# Mutating a nanobody against a probable thymidylate kinase

The target is a probable thymidylate kinase from Methanosphaera cuniculi.

Target sequence: MYIVLEGIDGSGKSTQIQLLKENLENKGYNVTIVEEPTDSDIGRIIRERLKDPEAVEKVHQIINALLFAADRLTHKKLIDDVKHDPENIIISDRSYLSSIAYQNDDVITTQWIEIINKYMPKPDLTILLDINEKEALKRCADDVSEAFEYEEFLKITREKYLKLSEFAQMKRVDASLNRTKLQDKILGIIYEELDI

Starting nanobody, numbered sequentially rather than by an antibody scheme: QVQLVESGGGLVQAGGSLRLSCAASGYTFSDYDIGWFRQAPGKEREGVAAMVGKYGHTLYADSVKGRFTISRDKGKNTVYLQMDSLKPEDTATYYCAAAGEDESFSEAGQWGQGTQVTVSS

Predicted starting complex, target first:
Amino acid sequence: MYIVLEGIDGSGKSTQIQLLKENLENKGYNVTIVEEPTDSDIGRIIRERLKDPEAVEKVHQIINALLFAADRLTHKKLIDDVKHDPENIIISDRSYLSSIAYQNDDVITTQWIEIINKYMPKPDLTILLDINEKEALKRCADDVSEAFEYEEFLKITREKYLKLSEFAQMKRVDASLNRTKLQDKILGIIYEELDI
Amino acid sequence: QVQLVESGGGLVQAGGSLRLSCAASGYTFSDYDIGWFRQAPGKEREGVAAMVGKYGHTLYADSVKGRFTISRDKGKNTVYLQMDSLKPEDTATYYCAAAGEDESFSEAGQWGQGTQVTVSS
Repeated sequence: MYIVLEGIDGSGKSTQIQLLKENLENKGYNVTIVEEPTDSDIGRIIRERLKDPEAVEKVHQIINALLFAADRLTHKKLIDDVKHDPENIIISDRSYLSSIAYQNDDVITTQWIEIINKYMPKPDLTILLDINEKEALKRCADDVSEAFEYEEFLKITREKYLKLSEFAQMKRVDASLNRTKLQDKILGIIYEELDI
Repeated sequence: QVQLVESGGGLVQAGGSLRLSCAASGYTFSDYDIGWFRQAPGKEREGVAAMVGKYGHTLYADSVKGRFTISRDKGKNTVYLQMDSLKPEDTATYYCAAAGEDESFSEAGQWGQGTQVTVSS
């Protein structure tokens, strides 16, 4: 089974994924966590490029979209080998849907993002940890002077996630719940949607 | 501010087809993302099909994929939902909605009044 968690920065994905691993392993599953950027050489290049404050030019954004697609493919064999095994669960922290929510604009279109990612396996279930941008910013805020621009970015990204969930591309949960209630909701969706 | 008027609903037998229309007035329709939603009695409203972005990327719910087709007539400020191979579970009130590119339909959408589709077995 191939499960994806999505959400804006500050939605609590990392905490919930760790709890999911523990709960599903206690239920008898073999759980493998994958994340993006990966620990590949491509993933390392992405992490260095994301630190560059001058990466605002369109060509650099296009390069990053291509690098994310290539990095994601480094996990294709792992996912394909185990996703049909009922005892194995892959939990991914982000997927190509993150590229649609974060990278999409007038030039980097949703259609193009889908095309460059077409060889990735489809998740069996994608869960959106939805939190409003102000609450997300409180969880990860560093500098108040930059917070307004980052808040607007998180708002736009959240709205793109919500649009995807409105057309059944993902199952939405309220990520403002405390960690235990949120985990119970996520597990409830997994048990219902995957019949486990 | 956009005003949306749905039409083309009606009664049809299972396996039949209908074409819904959503006509916009009062603004340039091409600047908006357009979605079709439906709500059956006692159920939550759900997204069926959307046309998003300036190049008209389409999204479909899995339940209608391959049976329903969204399209746009830019010259008439009109969006269509072609519904083929209709099933009784497609019975619902169908709504057209418009939202800005940076907005979800649920939070900031402009909504039509709805048109009834009834599929008999």

None of these binders was made or tested, so every structure and binding effect described here is a prediction.

## Trial 1: p.Tyr55Asn

The mutation p.Tyr55Asn is predicted to impair binding. In the nanobody's CDR2, Tyr55 rests against target Thr109, which the smaller asparagine only grazes. Binder His57 also loses its hydrogen bond to target Glu114, and framework Phe37 loses contact with target Glu166. The ring may help hold this arrangement together, and the starting design is kept.

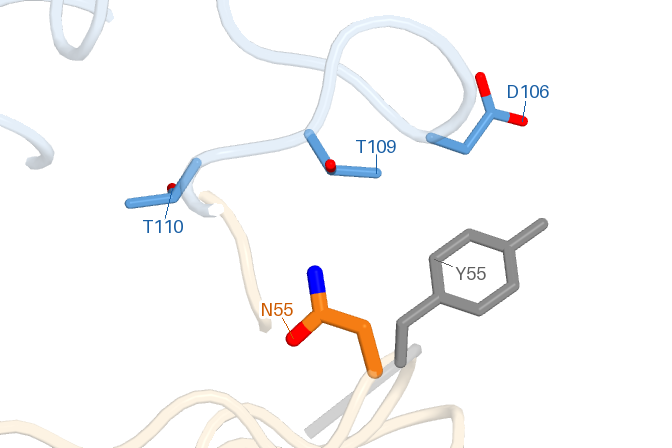
Close-up of p.Tyr55Asn, with the old side chain in gray, the new one in orange and target Asp106, Thr109 and Thr110 in blue. In every panel, a dashed line is a polar contact in that particular model; the discussion ignores those that don't recur across predictions.

## Trial 2: p.Ala50Phe/p.Ser104Gly

This pair is expected to reduce affinity sharply. Originally, CDR2 Ala50 sits against target Phe167, while CDR3 Ser104 hydrogen-bonds to target Glu159 and touches Leu162. The variant has no reliably modelled complex. A ring may crowd the space that a methyl group filled, and glycine gives up a hydroxyl while loosening the loop, but the two effects cannot be separated.

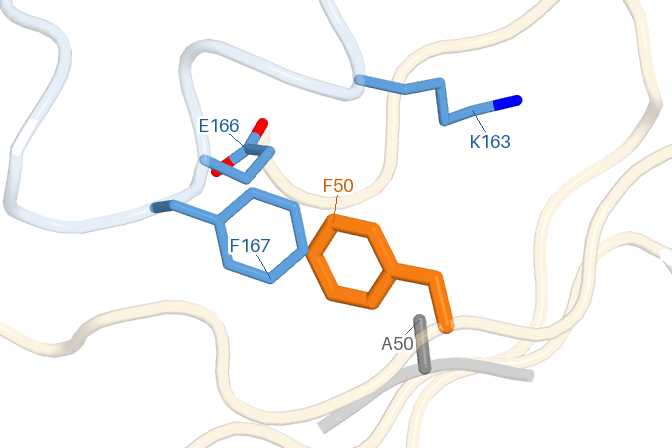
Close-up of p.Ala50Phe with target Lys163, Glu166 and Phe167.

## Trial 3: p.Ala50Met/p.Phe105Trp

These mutations are strongly disfavored by the calculation. Binder Ala50 and CDR3 Phe105 both meet target Phe167, and Phe105 also lies against Lys163 and makes a backbone hydrogen bond to Glu166. With both enlarged, the binder cannot be placed with confidence. Overfilling the space around Phe167 is a plausible cause.

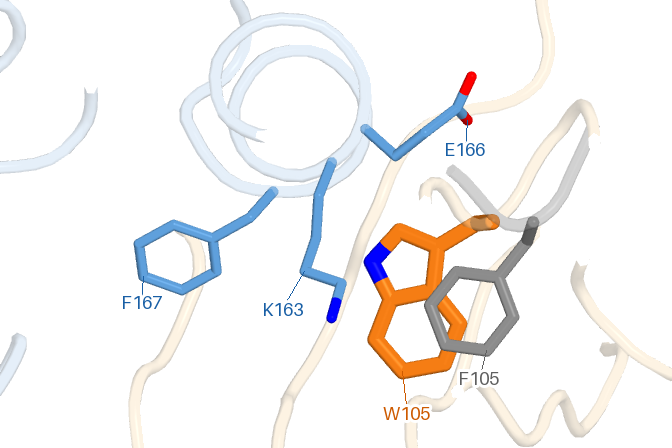
Close-up of p.Phe105Trp with target Lys163, Glu166 and Phe167.

## Trial 4: p.His57Lys

With p.His57Lys, the nanobody is predicted to bind much worse. CDR2 His57 leans on target Thr110 and hydrogen-bonds to Glu114. Lysine could in principle pair with that glutamate, yet no dependable binding arrangement emerges. The site may prefer a compact polar group to a long, flexible, charged one. The starting design remains the best design so far.

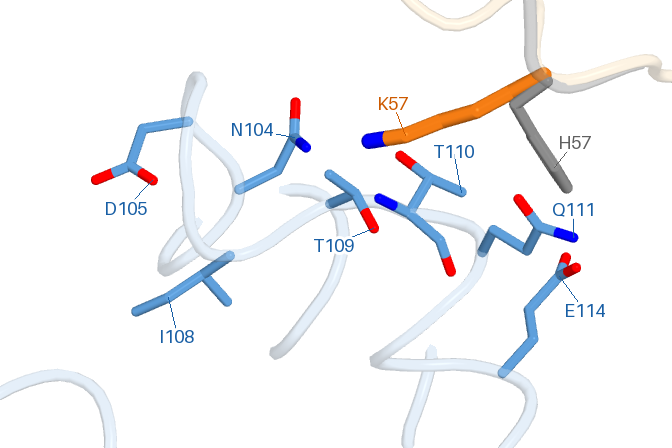
Close-up of p.His57Lys, laid onto the earlier design's pose, with target Asn104, Asp105, Ile108, Thr109, Thr110, Gln111 and Glu114.

## Trial 5: p.Val52Ile

The mutation p.Val52Ile is expected to enhance affinity. CDR2 Val52 merely brushes target Lys163, whereas isoleucine settles against target Thr110. Framework Asp62 also gains a salt bridge to target Lys122. Isoleucine keeps valine's branched, nonpolar character and adds a carbon, probably enough to close a small gap. This variant becomes the best design so far.

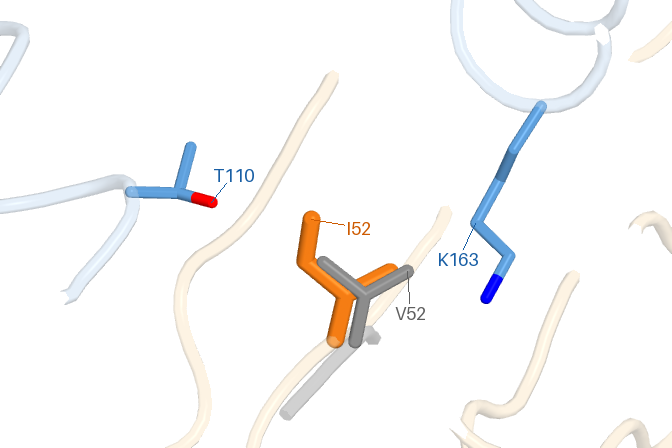
Close-up of p.Val52Ile with target Thr110 and Lys163.

## Trial 6: p.Glu103Ile

This mutation is computed to be highly unfavorable. CDR3 residue 103 keeps its backbone hydrogen bond to target Lys163, but the nanobody shifts on the target. Binder Ile52 and His57 leave Thr110, and Tyr55 moves from Thr109 to Asp106. New contacts, from His57 to the target Asp105 backbone and from Leu59 to target Leu164, apparently do not compensate. The local contact does not explain the shift, and Glu103 stays.

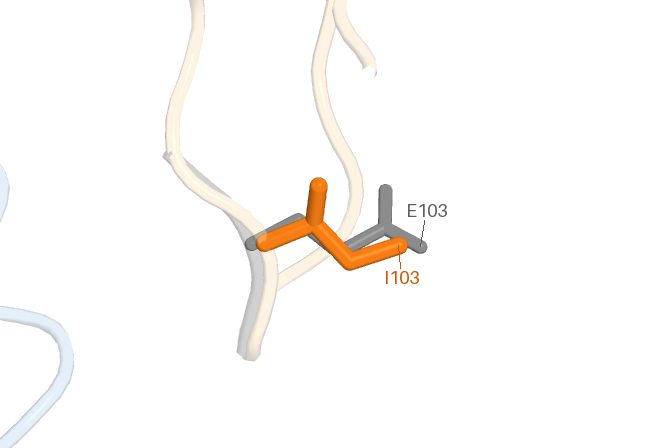
Close-up of p.Glu103Ile, with the old binder laid onto the new pose and no target residue near enough to draw.

## Trial 7: p.Gly35Ala/p.Glu103Ile

The pair is predicted to impair binding severely. Before mutation, CDR1 Gly35 lies just within reach of target Phe167, and the Glu103 backbone bonds to target Lys163. Afterward, the binder's placement is uncertain. An added methyl could crowd Phe167, but p.Glu103Ile alone already fares poorly in this background, so the alanine's share is unclear. Neither mutation is retained.

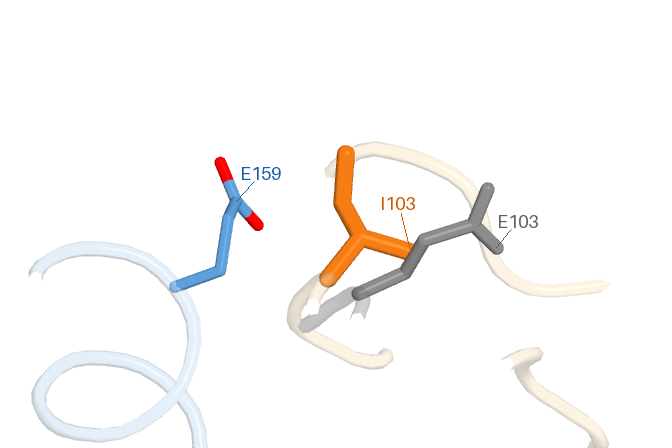
Close-up of p.Glu103Ile, laid onto the earlier design's pose, with target Glu159.

## Trial 8: p.Tyr55Asp/p.His57Asn

This CDR2 pair is predicted to improve binding. Asp55 keeps only a trace of the tyrosine's contact with target Thr109. Asn57 trades histidine's bond to target Glu114 for hydrogen bonds to Asn104 and the backbones of Asp105 and Thr110, and it now lies against Thr109. The backbones of binder Gly56 and Thr58 bond to Thr110, and that of Gly56 also to the Gln111 backbone.

Some packing disappears, including binder Ile52 against Thr110 and Asp102 against target Ile156. Smaller side chains may let the loop nestle closer, where an amide can both donate and accept hydrogen bonds. Neither mutation is tried alone, so they share the credit and join Ile52 in the best design so far.

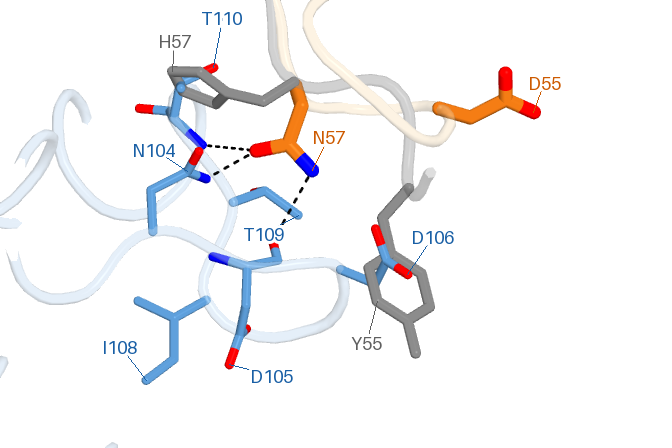
Close-up of p.Tyr55Asp/p.His57Asn, with the old binder laid onto the new pose, beside target Asn104, Asp105, Asp106, Ile108, Thr109 and Thr110.

## Trial 9: p.Ala50Pro

The calculation disfavors p.Ala50Pro. Proline still touches target Phe167, but farther along CDR2, Gly56 loses its bonds to target Thr110 and Gln111. Binder Lys54 leaves target Asp106, and the like-charged Asp55 approaches it instead. Proline restricts the backbone and lacks an amide hydrogen, so it may distort the strand leading into the loop. Ala50 stays.

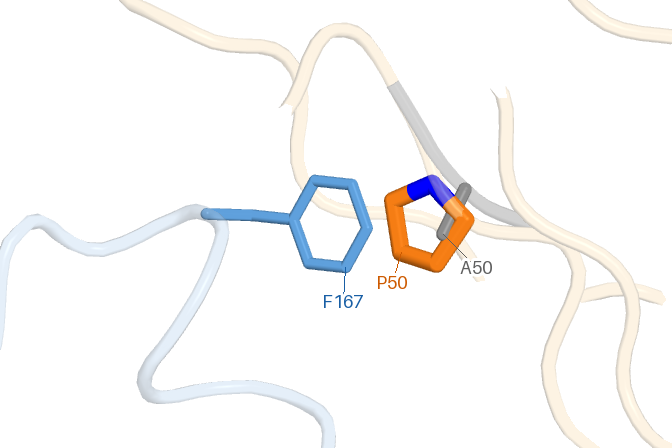
Close-up of p.Ala50Pro with target Phe167.

## Trial 10: p.Glu103Ile

Applied to the design carrying Asp55 and Asn57, p.Glu103Ile leaves predicted affinity about the same. Residue 103 loses its backbone bond to target Lys163 and only skims that residue and Glu159, while binder Lys54 gains a salt bridge to target Asp106. The contrast with trial 6 suggests that the remodelled CDR2 makes the complex more tolerant of this change. With no clear gain, it is not adopted.

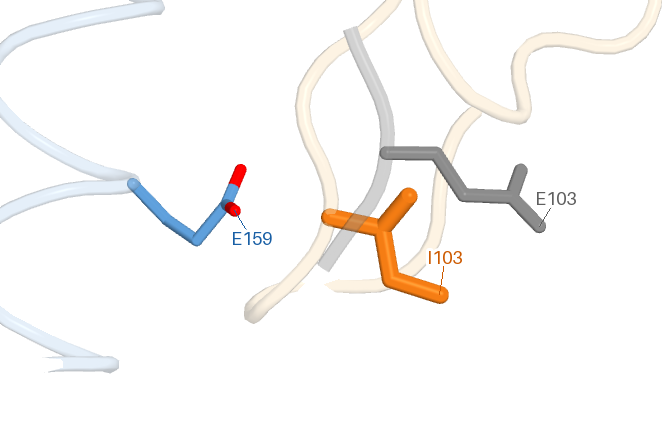
Close-up of p.Glu103Ile with target Glu159.

## Trial 11: p.Ala50Met/p.Phe105Tyr

This variant is predicted to bind worse than the best design so far. Met50 reaches target Lys163 as well as Phe167, and Tyr105 preserves phenylalanine's contacts with Lys163, Glu166 and Phe167. However, binder Gly56 loses its hydrogen bonds, and Asn57 lets go of target Asn104. Extra bulk around Phe167 may unseat CDR2, although neither mutation can be singled out. Both are dropped.

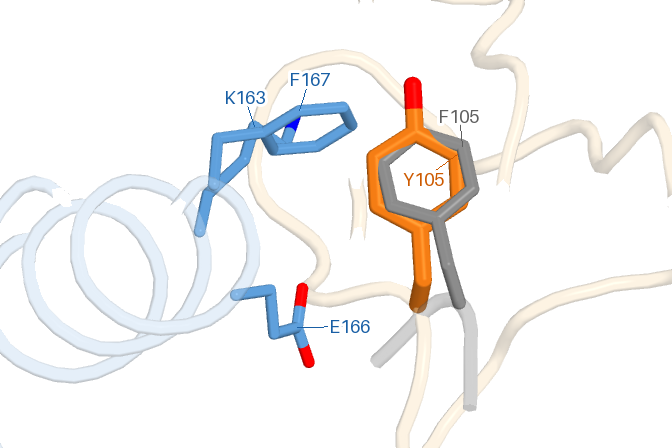
Close-up of p.Phe105Tyr with target Lys163, Glu166 and Phe167.

## Trial 12: p.Asn57Leu/p.Asp102Asn

These mutations are expected to reduce affinity. Leu57 rests on target Thr110 and Glu114, but its side chain cannot make asparagine's hydrogen bonds, and those from binder Gly56 and Thr58 vanish too. In CDR3, Asp102 hardly reaches target Glu159, while Asn102 contacts Ile156. Losing the polar CDR2 network is the likelier cause, though the pair does not isolate it, and the variant is set aside.

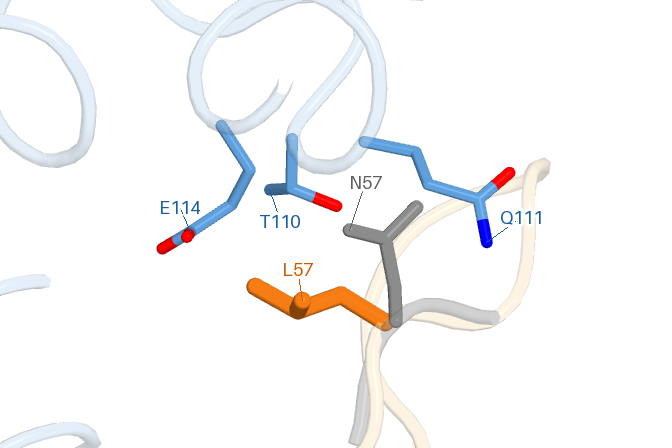
Close-up of p.Asn57Leu, with the old binder laid onto the new pose, beside target Thr110, Gln111 and Glu114.

## Trial 13: p.Phe29Leu

The mutation p.Phe29Leu is computed to be roughly neutral. Neither side chain at this CDR1 position makes lasting contact with the target. Even so, binder Gly56 loses its bonds to target Thr110 and Gln111, and Leu59 leaves target Lys163. The Gly56 bonds can thus disappear at little predicted cost, so their loss alone is a weak explanation for other outcomes. Phe29 is kept.

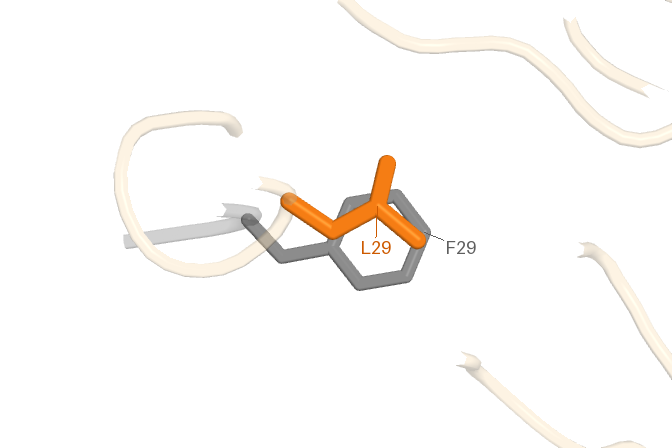
Close-up of p.Phe29Leu, with no target residue near enough to draw.

## Trial 14: p.Leu59Gln/p.Asp102Lys

This pair is expected to reduce affinity greatly. CDR2 Leu59 lies against target Lys163 and Leu164, whereas glutamine makes only glancing contact with Thr110, Leu164 and Phe167. Binder Lys102 stays at the fringe of target Ile156 and Glu159 without forming a salt bridge. The Gly56 bonds and the link from Asn57 to target Asn104 are also lost. A polar amide probably suits this hydrophobic patch poorly, but the lysine may contribute, and neither is kept.

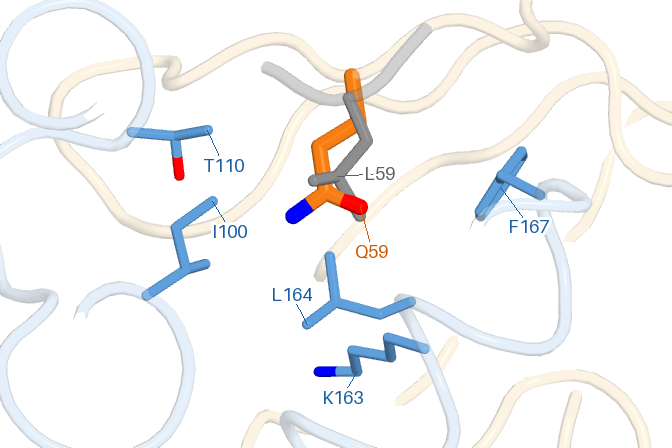
Close-up of p.Leu59Gln with target Ile100, Thr110, Lys163, Leu164 and Phe167.

## Trial 15: p.Glu101Tyr/p.Asp102Gln

This CDR3 pair is computed to be unfavorable. Tyr101 retains the backbone bond to target Lys163, and Gln102 gains contact with target Ile156. Binder Glu107 forms a salt bridge with target Arg158 but also nears the like-charged Glu159. Meanwhile, Gly56 loses its bonds and Asn57 again releases target Asn104. The CDR3 gains may come at the expense of CDR2's fit, and the best design so far is unchanged.

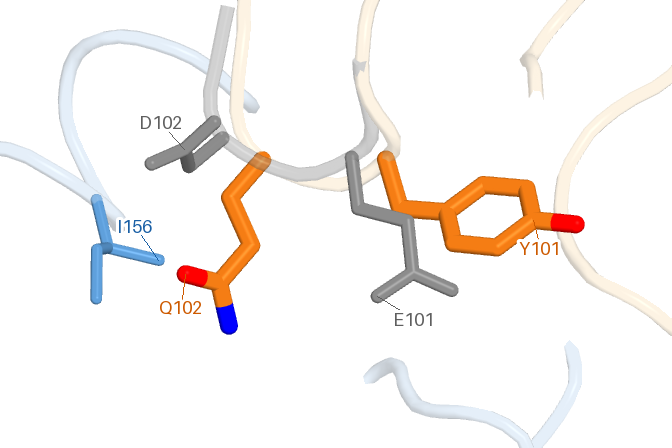
Close-up of p.Glu101Tyr/p.Asp102Gln, with the old binder laid onto the new pose, beside target Ile156.

## Trial 16: p.Ser106Lys

The mutation p.Ser106Lys is favored by the calculation. CDR3 Lys106 keeps serine's backbone bond to target Glu166 and adds packing against it. Binder Phe37 regains contact with Glu166 and Ser104 hydrogen-bonds to it, although Phe105 no longer packs there. The longer side chain probably helps by covering the glutamate. Its positive charge may also suit the site, but no salt bridge is modelled. The mutation is carried forward.

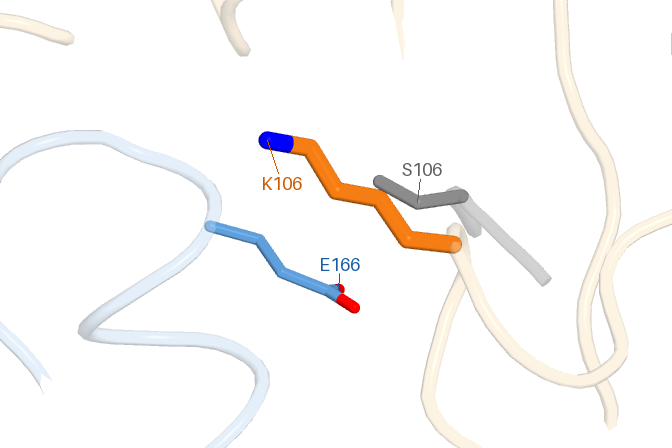
Close-up of p.Ser106Lys with target Glu166.

## The resulting design

The best design overall carries p.Val52Ile/p.Tyr55Asp/p.His57Asn/p.Ser106Lys. It is predicted to bind far better than the starting nanobody, with a confidently modelled interface.

Final sequence: QVQLVESGGGLVQAGGSLRLSCAASGYTFSDYDIGWFRQAPGKEREGVAAMIGKDGNTLYADSVKGRFTISRDKGKNTVYLQMDSLKPEDTATYYCAAAGEDESFKEAGQWGQGTQVTVSS

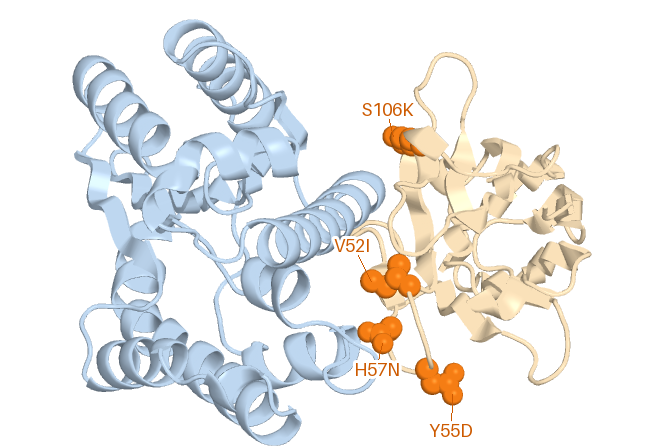
The whole final complex, with the target in pale blue, the binder in pale orange and side chains that differ from the start as orange spheres.

## What this target wants from a binder

The predictions favor a close fit to the target helix bearing Lys163, Glu166 and Phe167. Binder Phe37, Ala50, Leu59 and Phe105 surround Phe167 with nonpolar side chains. Lys163 takes a salt bridge from Asp33 and backbone hydrogen bonds from CDR3. Glu166 bonds to Ser104 and the backbones of Gly47, Phe105 and Lys106, and lysine is preferred over serine at 106.

At target residues 104 to 111, the predictions favor isoleucine at binder position 52, against Thr110, and compact polar residues in CDR2. Asn57 supplies hydrogen bonds there, though its benefit is seen only together with Asp55. Around the edges, binder Lys54, Asp62 and Lys65 pair with target Asp106, Lys122 and Glu114, respectively.

The calculation disfavors proline at binder position 50 and, in the starting background, asparagine at 55 or lysine at 57. Extra bulk at 50 and 105, leucine at 57, glutamine at 59 and replacements for Asp102 also warrant caution, although each appears only in combination. Positions 29 and 103 offer no predicted gain from the substitutions tried, and isoleucine at 103 is tolerated only after CDR2 is remodelled.